Q: The target is elongation factor P from Spirochaetota: MLSTNEIKVGTAFMFEGSPFIVQKMLGQKAGRQGITVKLRVKNIVTGGTQDLGLDAGEKFDDVDLVEKNVKLSYIDGDDFHFMDQETYEDVMLSKEDLGDNAGYISPDDDYDVTITYYEGKPVGVKLPINVVRVITYCEPGIKGDTSGKSLKPATLDTGMEVRVPLFCNTDDKIIIDTRDGSFVERAKDK

The starting design is a 66-residue minibinder: MREEIKRKMSKMSKEKLNVFWNIQLGIVEPGEVDLLRFLMYQEIANEFTEEEQELIVEILYERYDQ

This is the structural model for those sequences.
Amino acid sequence: MLSTNEIKVGTAFMFEGSPFIVQKMLGQKAGRQGITVKLRVKNIVTGGTQDLGLDAGEKFDDVDLVEKNVKLSYIDGDDFHFMDQETYEDVMLSKEDLGDNAGYISPDDDYDVTITYYEGKPVGVKLPINVVRVITYCEPGIKGDTSGKSLKPATLDTGMEVRVPLFCNTDDKIIIDTRDGSFVERAKDK
Amino acid sequence: MREEIKRKMSKMSKEKLNVFWNIQLGIVEPGEVDLLRFLMYQEIANEFTEEEQELIVEILYERYDQ
């Protein structure tokens, strides 16, 4: 149980049935009806941002968030099995739970992943910003092509399809931004 | 013009240039990047003419092809 007096940036609390986290304190106002604390908050489940005015001394339920630091151990069909790096317990997320994140990671990697839960439900997945993948197939490029397209589809060693510049070839190692699938650069081999 | 554009580019972060390039090539759509990266893209799109933007894309393509 939290009161408005205890709320600060990073505090999570329940409001009108939804879990929120404070992004910014916007100030306080004193008026005829008492003190109101203004906050900018983010809905933990939906990701939506809104501004709230809370009365001083108002009470709220705590939000119970669980973060797990994990590494991918193996994939069984659509089930991604991670190992919790603190407890060494199996943590399973489906491909649907991972969404776009599924195509950036492989059991052959040693990348750290953070999973955030609210009420046993995964609500956040955090990957490294950049990952190295291998192109397993793409059409050979035509250098100097003046067509309206400067890119081509490529299949990664995870099975994910991405768009790459025409100079990329099958077997290339590339660095990809996991936030949106951007091409960062080709990874150089020794 | 090419040398002047290279000089202006040298004052920009690698991330800003990379997000601009990815959007211009169509590797990602403007709506697929977060707000901060979209604003980086817009800074270049608003500062340079279309001809200058095409040159920036060509310069970066050559850099990434290496």
């Amino acid at each position: 149980m939290l009161s408005t007096n205890e709320i600060k940036v990073g505090t999570a609390f329940m409001f009108e049935g939804s879990p929120f986290i404070v992004q910014k304190m916007l100030g306080q106002k004193a008026g005829r009806q008492g003190i109101t604390v203004k906050l900018r908050v983010k809905n933990i489940v939906t990701g939506g941002t809104q501004d709230l005015g809370l009365d001083a001394g108002e009470k709220f339920d705590d939000v119970d968030l669980v973060e797990k630091n994990v590494k991918l151990s193996y994939i069984d069909g659509d089930d991604f099995h991670f190992m919790d790096q603190e407890t060494y317990e199996d943590v399973m997320l489906s491909k649907e739970d991972l969404g776009d994140n599924a195509g950036y990671i492989s059991p052959d990697d040693d990348y750290d992943v953070t999973i955030t839960y609210y009420e046993g439900k995964p609500v956040g997945v955090k990957l490294p910003i950049n990952v190295v993948r291998v192109i397993t197939y793409c059409e050979p490029g035509i250098k100097g092509d003046t067509s309206g397209k400067s890119l081509k589809p490529a299949t990664l060693d995870t099975g994910m399809e991405v768009r790459v510049p025409l100079f990329c070839n099958t077997d290339d190692k590339i660095i990809i931004d996991t936030r949106d699938g951007s091409f960062v650069e080709r990874a150089k081999d020794k | 013009m090419r040398e002047e554009i290279k000089r202006k580019m040298s004052k920009m972060s690698k991330e800003k240039l990379n997000v601009f390039w990815n959007i211009q090539l169509g590797i990602v759509e403007p709506g697929e990047v977060d707000l901060l990266r979209f604003l980086m893209y817009q800074e270049i799109a608003n500062e340079f003419t279309e001809e200058e933007q095409e040159l920036i894309v060509e310069i970066l393509y050559e850099r990434y092809d290496q």

A: All structures and binding outcomes here are computed predictions, not measurements.

Q: The first variant combines p.Leu25Met and p.Val28Ile. Binder Leu25, in helix 2, grazes target Ser150, Leu151 and Pro165, while Val28, in the following loop, rests against target Asp180 and Ser182. Is it correct to say that this variant outperforms the start?

A: Correct; it is predicted to bind better and becomes the best design so far. Met25 lies against target Gly148, Lys149 and Leu151, Ile28 keeps the Asp180 contact, and binder Gln24 gains a hydrogen bond to target Lys149. The longer, flexible methionine may reach this target loop more easily, though neither replacement is tested alone.

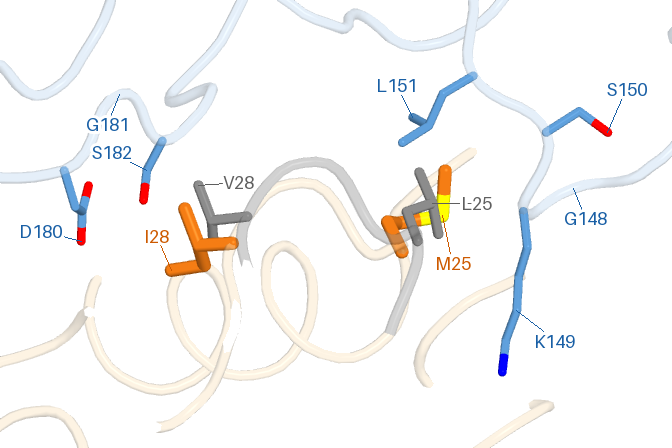
The p.Leu25Met and p.Val28Ile replacements near target Gly148, Lys149, Leu151 and Asp180, with old side chains gray, new ones orange and target residues blue. Here and below, any dashes link polar atoms that lie close in one sampled model; some don't hold up in repeat predictions, and the text doesn't count them.

Q: Binder Met25 now touches target Gly148, Lys149 and Leu151, and binder loop residue Ile27 also meets Leu151. What happens to binding with p.Met25Arg and p.Ile27Val?

A: It likely goes down sharply, and no reliable bound arrangement emerges. Arginine may be repelled by target Lys149, and the shorter valine may lose its grip on Leu151. Either could be responsible.

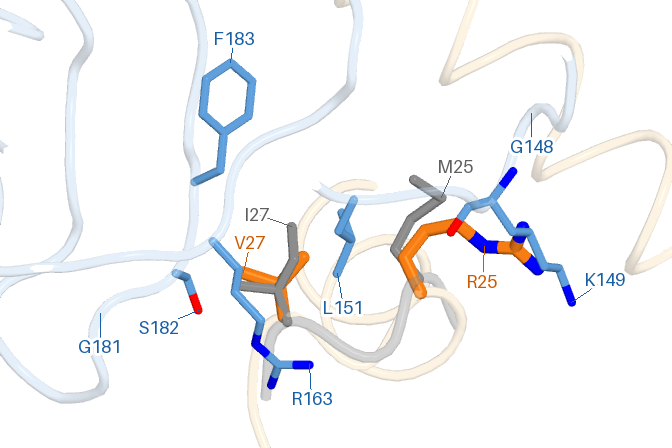
The p.Met25Arg and p.Ile27Val replacements, overlaid on the earlier pose near target Gly148, Lys149, Leu151 and Arg163.

Q: Binder Lys6, in helix 1, has no lasting target contact. Asp65, in binder helix 4, leans on target Phe167 and forms a backbone hydrogen bond and a salt bridge with target Arg186. Would I regret ordering p.Lys6Glu with p.Asp65Ala?

A: No, predicted binding improves, and both carry forward. Glu6 still has no steady partner, while Ala65 keeps the Phe167 contact and the backbone bond. The salt bridge appears dispensable, but the contacts alone do not explain the gain.

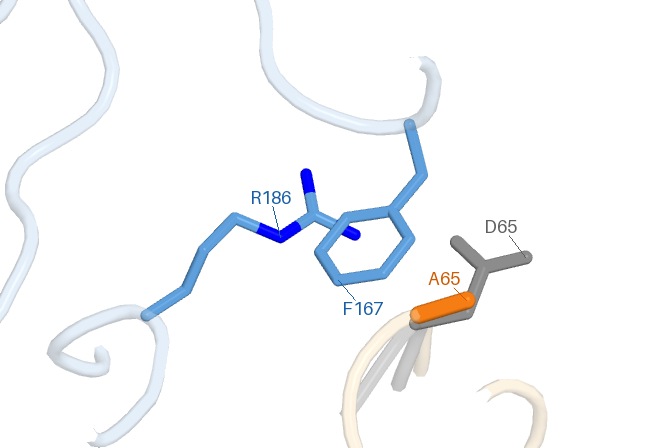
The p.Asp65Ala replacement beside target Phe167 and Arg186, with the old binder overlaid on the new pose.

Q: In this design, binder Met25 meets target Gly148 and Lys149, and binder Ala65 meets target Phe167 and Arg186. Are p.Met25Phe and p.Ala65Leu tolerated together without loss of affinity?

A: No, much of the predicted affinity is lost, and the binder cannot be placed with confidence. Both replacements add bulk. A rigid ring may not follow the target loop as methionine does, or leucine may crowd Phe167.

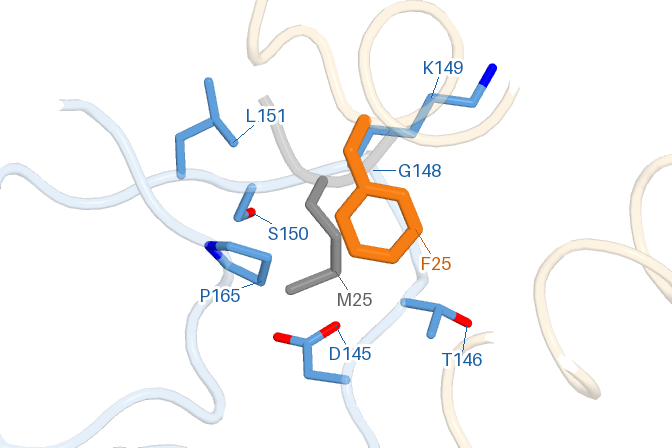
The p.Met25Phe replacement near target Gly148, Lys149, Ser150 and Leu151.

Q: Binder loop residue Ile28 sits against target Asp180. What's the effect of p.Ile28Leu on binding?

A: Negative, and strongly so in the prediction. Leu28 touches target Asp180 and Ser182, as the original valine does, so lost contact is no explanation. Valine and isoleucine both branch next to the backbone, which may support a loop shape that leucine does not.

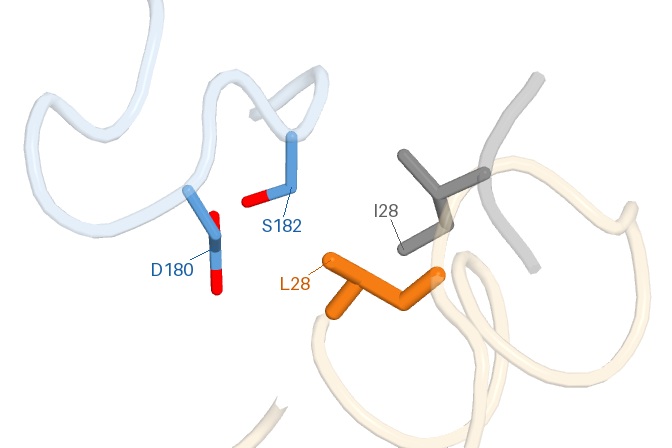
The p.Ile28Leu replacement beside target Asp180 and Ser182.

Q: Arg37, in binder helix 3, forms salt bridges with target Asp177 and Asp180 while lying against the like-charged target Arg179. The binder's terminal Gln66 brushes target Arg186. Is it correct that p.Arg37Trp with p.Gln66Glu outperforms the best design so far?

A: Incorrect; it is predicted to underperform by a wide margin, with no dependable docking. Bulky, neutral tryptophan cannot pair with the two aspartates. That is a plausible cause, although Glu66 may contribute.

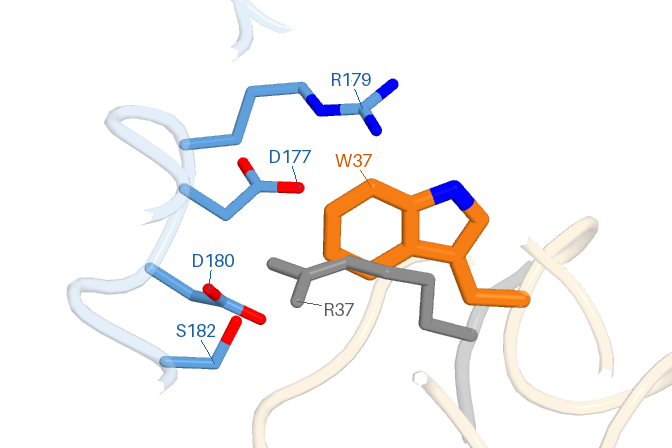
The p.Arg37Trp replacement near target Asp177, Arg179 and Asp180.

Q: Binder Ala65 rests on target Phe167 and bonds through its backbone to target Arg186. What happens to binding in the p.Ala65Asp variant, which restores the starting residue?

A: It likely goes down, although Asp65 keeps both contacts and regains the salt bridge. Because binder Glu6 stays, this comparison isolates a preference for alanine over aspartate. Stripping water from a carboxylate beside an aromatic ring may cost more than the salt bridge returns.

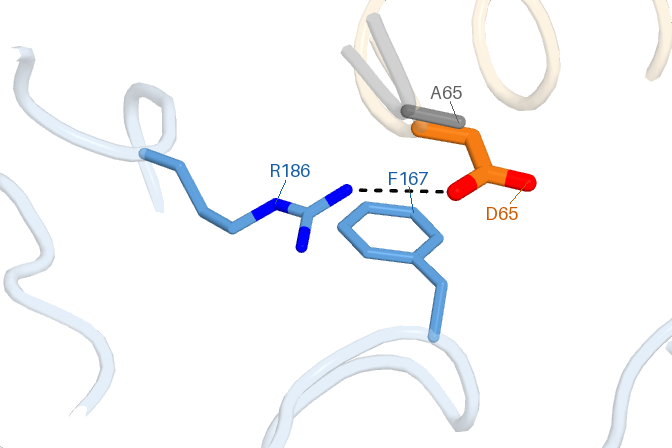
The p.Ala65Asp replacement beside target Phe167 and Arg186.

Q: Binder Gly26, in the loop just after helix 2, makes a backbone hydrogen bond to target Arg163. Is p.Gly26Ile something I'd regret ordering?

A: Probably; modelled binding gets far worse, and the binder's position becomes uncertain. Glycine can adopt backbone angles that are difficult for other residues, so isoleucine may distort the turn out of the helix.

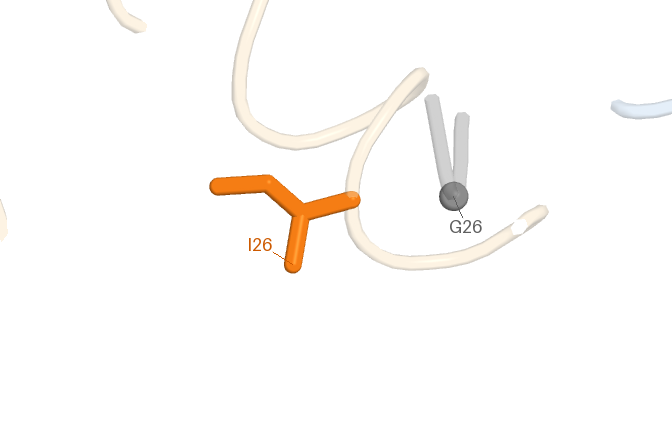
The p.Gly26Ile replacement overlaid on the earlier pose, with no target residue close enough to draw.

Q: Asn18, in binder helix 2, hydrogen-bonds to the backbone of target Phe183 and Val184, and binder Ile28 touches target Asp180. Is p.Asn18Arg with p.Ile28Phe tolerated without loss of affinity?

A: No, computed affinity falls steeply, and no trustworthy complex results. Arginine is probably too long to reproduce asparagine's bonds. Position 28 is already sensitive to leucine, however, so phenylalanine could also account for the loss.

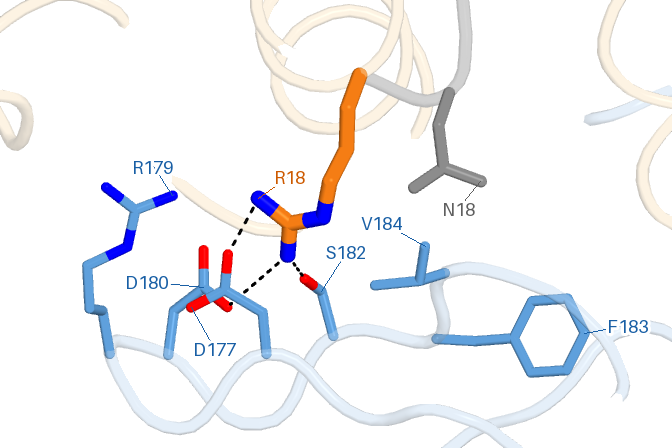
The p.Asn18Arg replacement near target Arg179, Phe183 and Val184.

Q: Binder Asn18 bonds to that same target backbone, and one helical turn along, Asn22 touches target Ser182 and Phe183 and bonds to the latter's backbone. What's the effect of p.Asn18Ile with p.Asn22Leu?

A: Negative, with a large predicted loss and no convincing placement. Neither hydrophobic side chain can form hydrogen bonds, so polar backbone groups on the target would probably be covered without a partner.

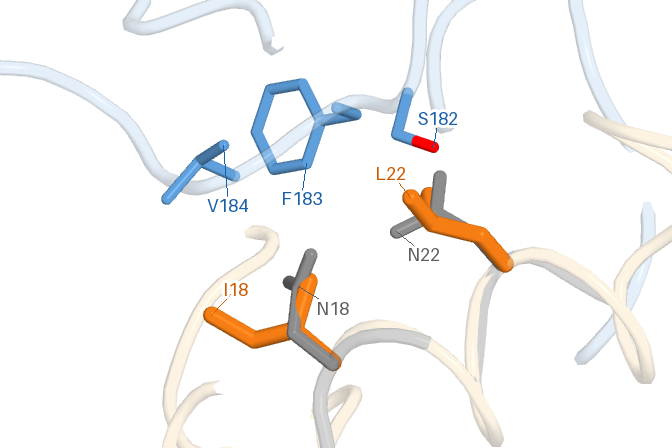
The p.Asn18Ile and p.Asn22Leu replacements, overlaid on the earlier pose beside target Ser182, Phe183 and Val184.

Q: Glu15, in binder helix 2, forms a salt bridge with target Arg179, and binder Gln66 skims target Arg186. Is it correct that p.Glu15Tyr with p.Gln66Trp beats the best design so far?

A: Incorrect; it is expected to bind far worse, and its bound position is unresolved. Tyrosine removes the negative charge facing Arg179, which may matter especially with binder Arg37 also close by. A penalty from the large terminal tryptophan cannot be excluded.

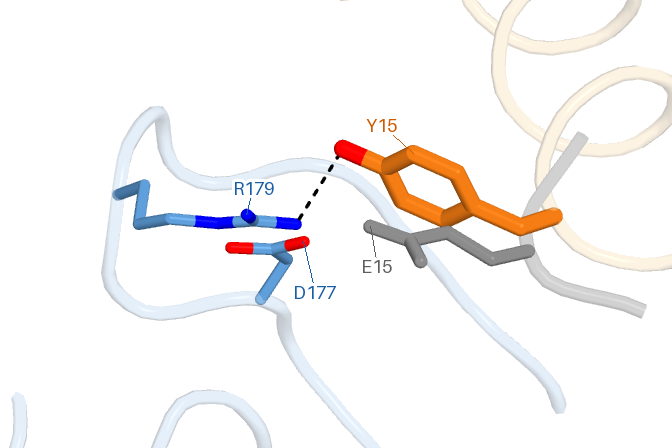
The p.Glu15Tyr replacement near target Asp177 and Arg179.

Q: What happens to binding with p.Asn18Ser and p.Asp34Gly? Binder Asn18 holds the backbone of target Phe183 and Val184, while binder loop residue Asp34 only grazes target Arg179.

A: It likely goes down a long way. Ser18 loses the hydrogen bonds and scarcely reaches Phe183, while Gly34 brushes the target's Met25 and Gln28. Serine is polar but seems too short here, and glycine may also loosen the binder loop.

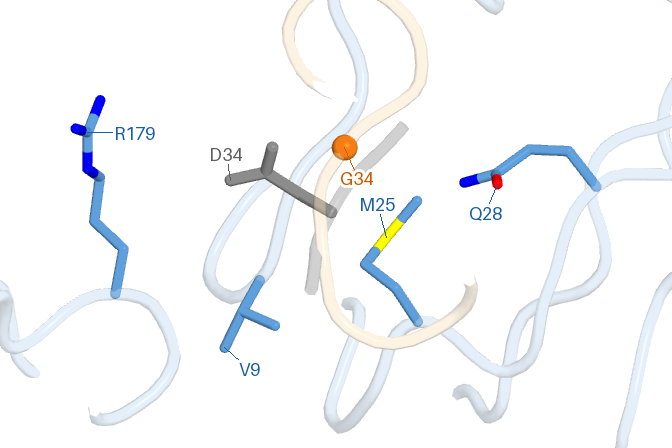
The p.Asp34Gly replacement near target Val9, Met25, Gln28 and Arg179.

Q: Binder Arg37 pairs with target Asp177 and Asp180, next to target Arg179. Would I regret ordering p.Arg37Gly?

A: Probably; predicted binding gets much worse, with no reliable fit. This single replacement shows that position 37 matters in itself. Losing the salt bridges is the likely reason, though glycine may also weaken helix 3.

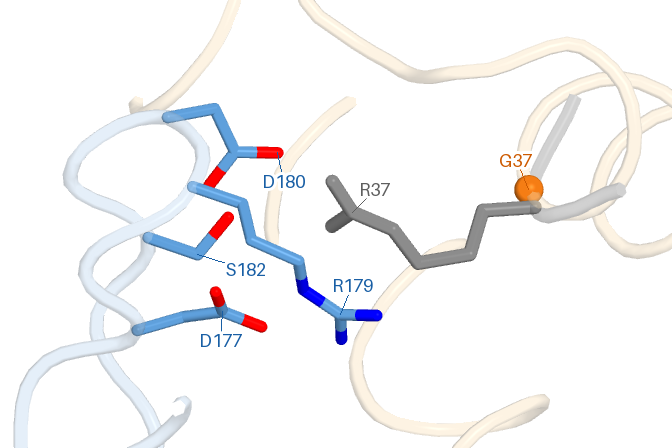
The p.Arg37Gly replacement, overlaid on the earlier pose near target Asp177, Arg179 and Asp180.

Q: Binder Glu15 pairs with target Arg179, and binder Ile27 nestles against target Leu151. Is p.Glu15Gln with p.Ile27Lys tolerated without loss of affinity?

A: No, a large loss is predicted, and the geometry of the complex is uncertain. Glutamine keeps glutamate's size but lacks its charge, while lysine brings a positive charge to a hydrophobic contact near target Arg163. Either or both could hurt.

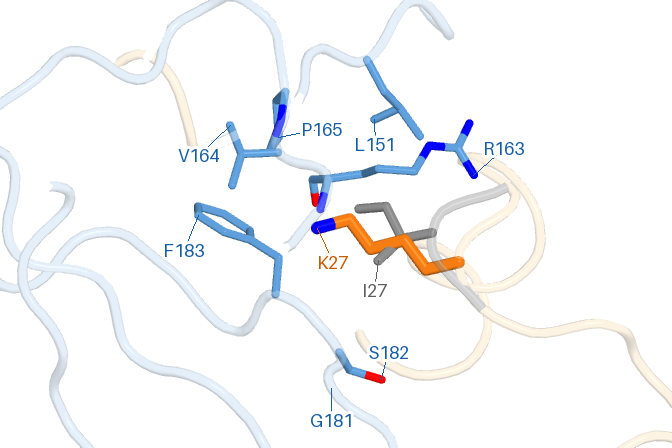
The p.Ile27Lys replacement, overlaid on the earlier pose near target Leu151, Arg163 and Pro165.

Q: Binder Gly26 engages target Arg163 through its backbone. What's the effect of p.Gly26Glu?

A: Negative; computed binding is far weaker. Glu26 keeps the backbone bond, so the contacts do not explain the drop. With isoleucine also faring poorly, a need for glycine's backbone freedom is a reasonable inference.

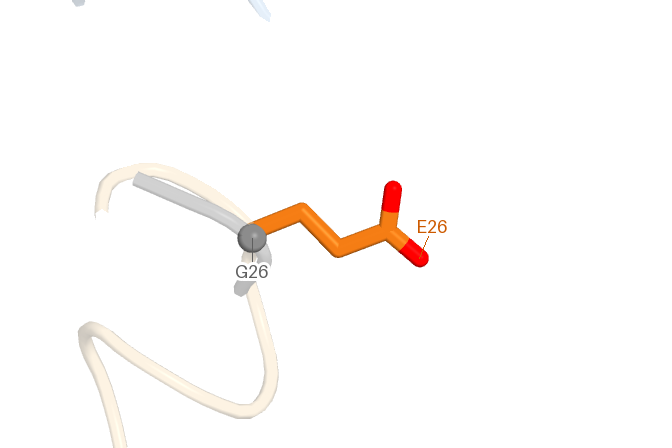
The p.Gly26Glu replacement, with no target residue near enough to be shown.

Q: Binder loop residue Gly31 has no steady target partner, while binder Arg37 bridges target Asp177 and Asp180. Is it correct that p.Gly31Glu with p.Arg37Trp outperforms the best design so far?

A: Incorrect; it falls far short in the prediction and finds no clear seat on the target. This again fits a need for arginine's salt bridges, leaving the separate effect of Glu31 unknown.

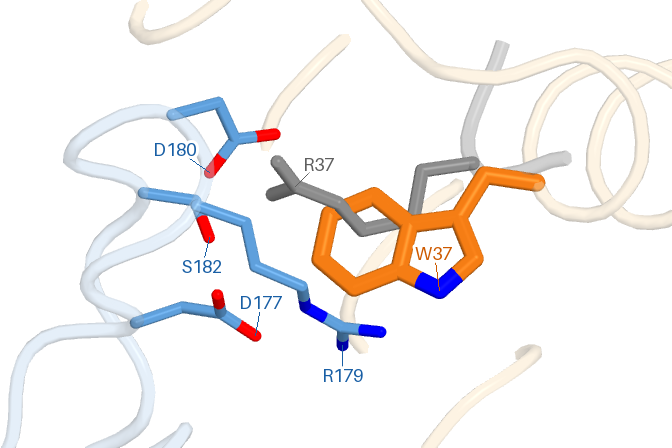
The p.Arg37Trp replacement beside target Asp177, Arg179, Asp180 and Ser182.

Q: What happens to binding with p.Arg37Asp, which reverses the binder charge that meets target Asp177, Asp180 and Arg179?

A: It likely drops steeply, and no bound arrangement is credible. Aspartate could in principle attract Arg179, but it is short and faces two acidic residues, whose repulsion probably dominates.

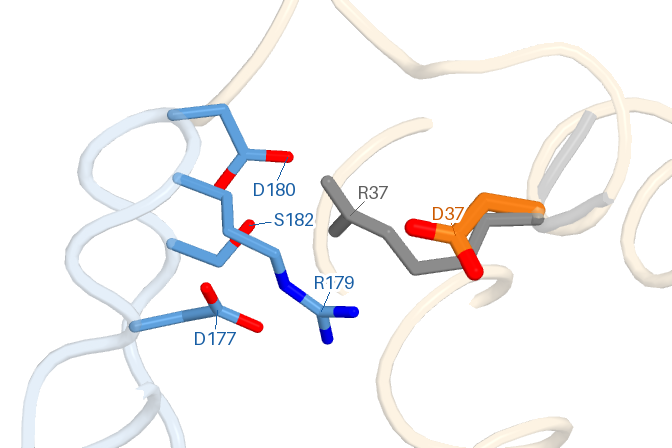
The p.Arg37Asp replacement, overlaid on the earlier pose near target Asp177, Arg179 and Asp180.

Q: Leu36, in binder helix 3, makes no consistent target contact. Is p.Leu36Asp something I'd regret ordering?

A: No, it improves predicted binding and is kept. Asp36 lightly touches target Asn5 and Lys8. Its negative charge may attract Lys8 or stabilize the beginning of helix 3, but such faint contacts do not settle the reason.

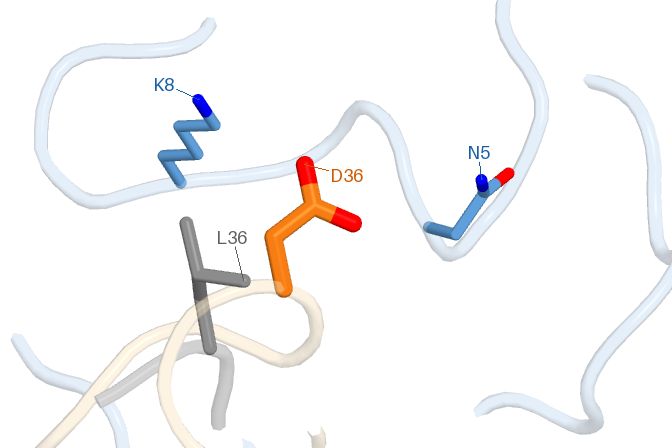
The p.Leu36Asp replacement near target Asn5 and Lys8.

Q: Which design is best overall?

A: The one carrying p.Lys6Glu, p.Leu25Met, p.Val28Ile, p.Leu36Asp and p.Asp65Ala. It is predicted to bind far better than the start, with a confidently modelled interface.

Its sequence is: MREEIERKMSKMSKEKLNVFWNIQMGIIEPGEVDLDRFLMYQEIANEFTEEEQELIVEILYERYAQ

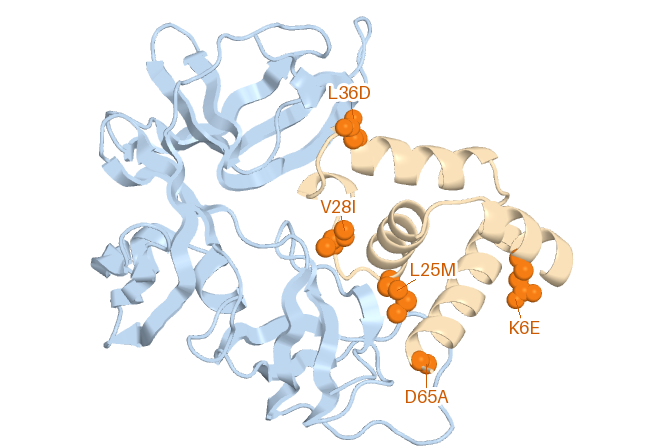
The final complex, with the target pale blue, the binder pale orange and side chains that differ from the start as orange spheres.

Q: What does this target want from a binder?

A: The predictions favor closely matched polar partners along the target stretch from Asp177 to Val184. Binder Arg37 pairs with its two aspartates, Glu15 with its Arg179, and binder Asn18 and Asn22 bond to its backbone. The evidence is firmest for Arg37, since the others change only in combinations.

They also favor moderately sized nonpolar side chains nearby: binder Met25 on target Lys149, Ile27 on target Leu151 and Ile28 on target Asp180, with glycine at binder position 26. Beside target Phe167, a small alanine at 65 is preferred to aspartate, while at 36 aspartate is preferred to leucine.

Other modelled contacts are not probed individually. Binder Trp21 covers target Pro165 and Phe183, binder Tyr61 and Tyr64 meet target Phe167, and binder Gln24 and Glu54 engage target Lys149. Binder residues from Gly31 to Phe38 also reach target Asn5, Lys8, Gly27, Gln28 and Ile35.

The predictions argue against removing binder Arg37, replacing Gly26 or putting leucine at 28. More tentatively, they disfavor losing the charge at 15 or the asparagines at 18 and 22, adding positive charge at 25 or 27, and adding bulk at 25 or 65.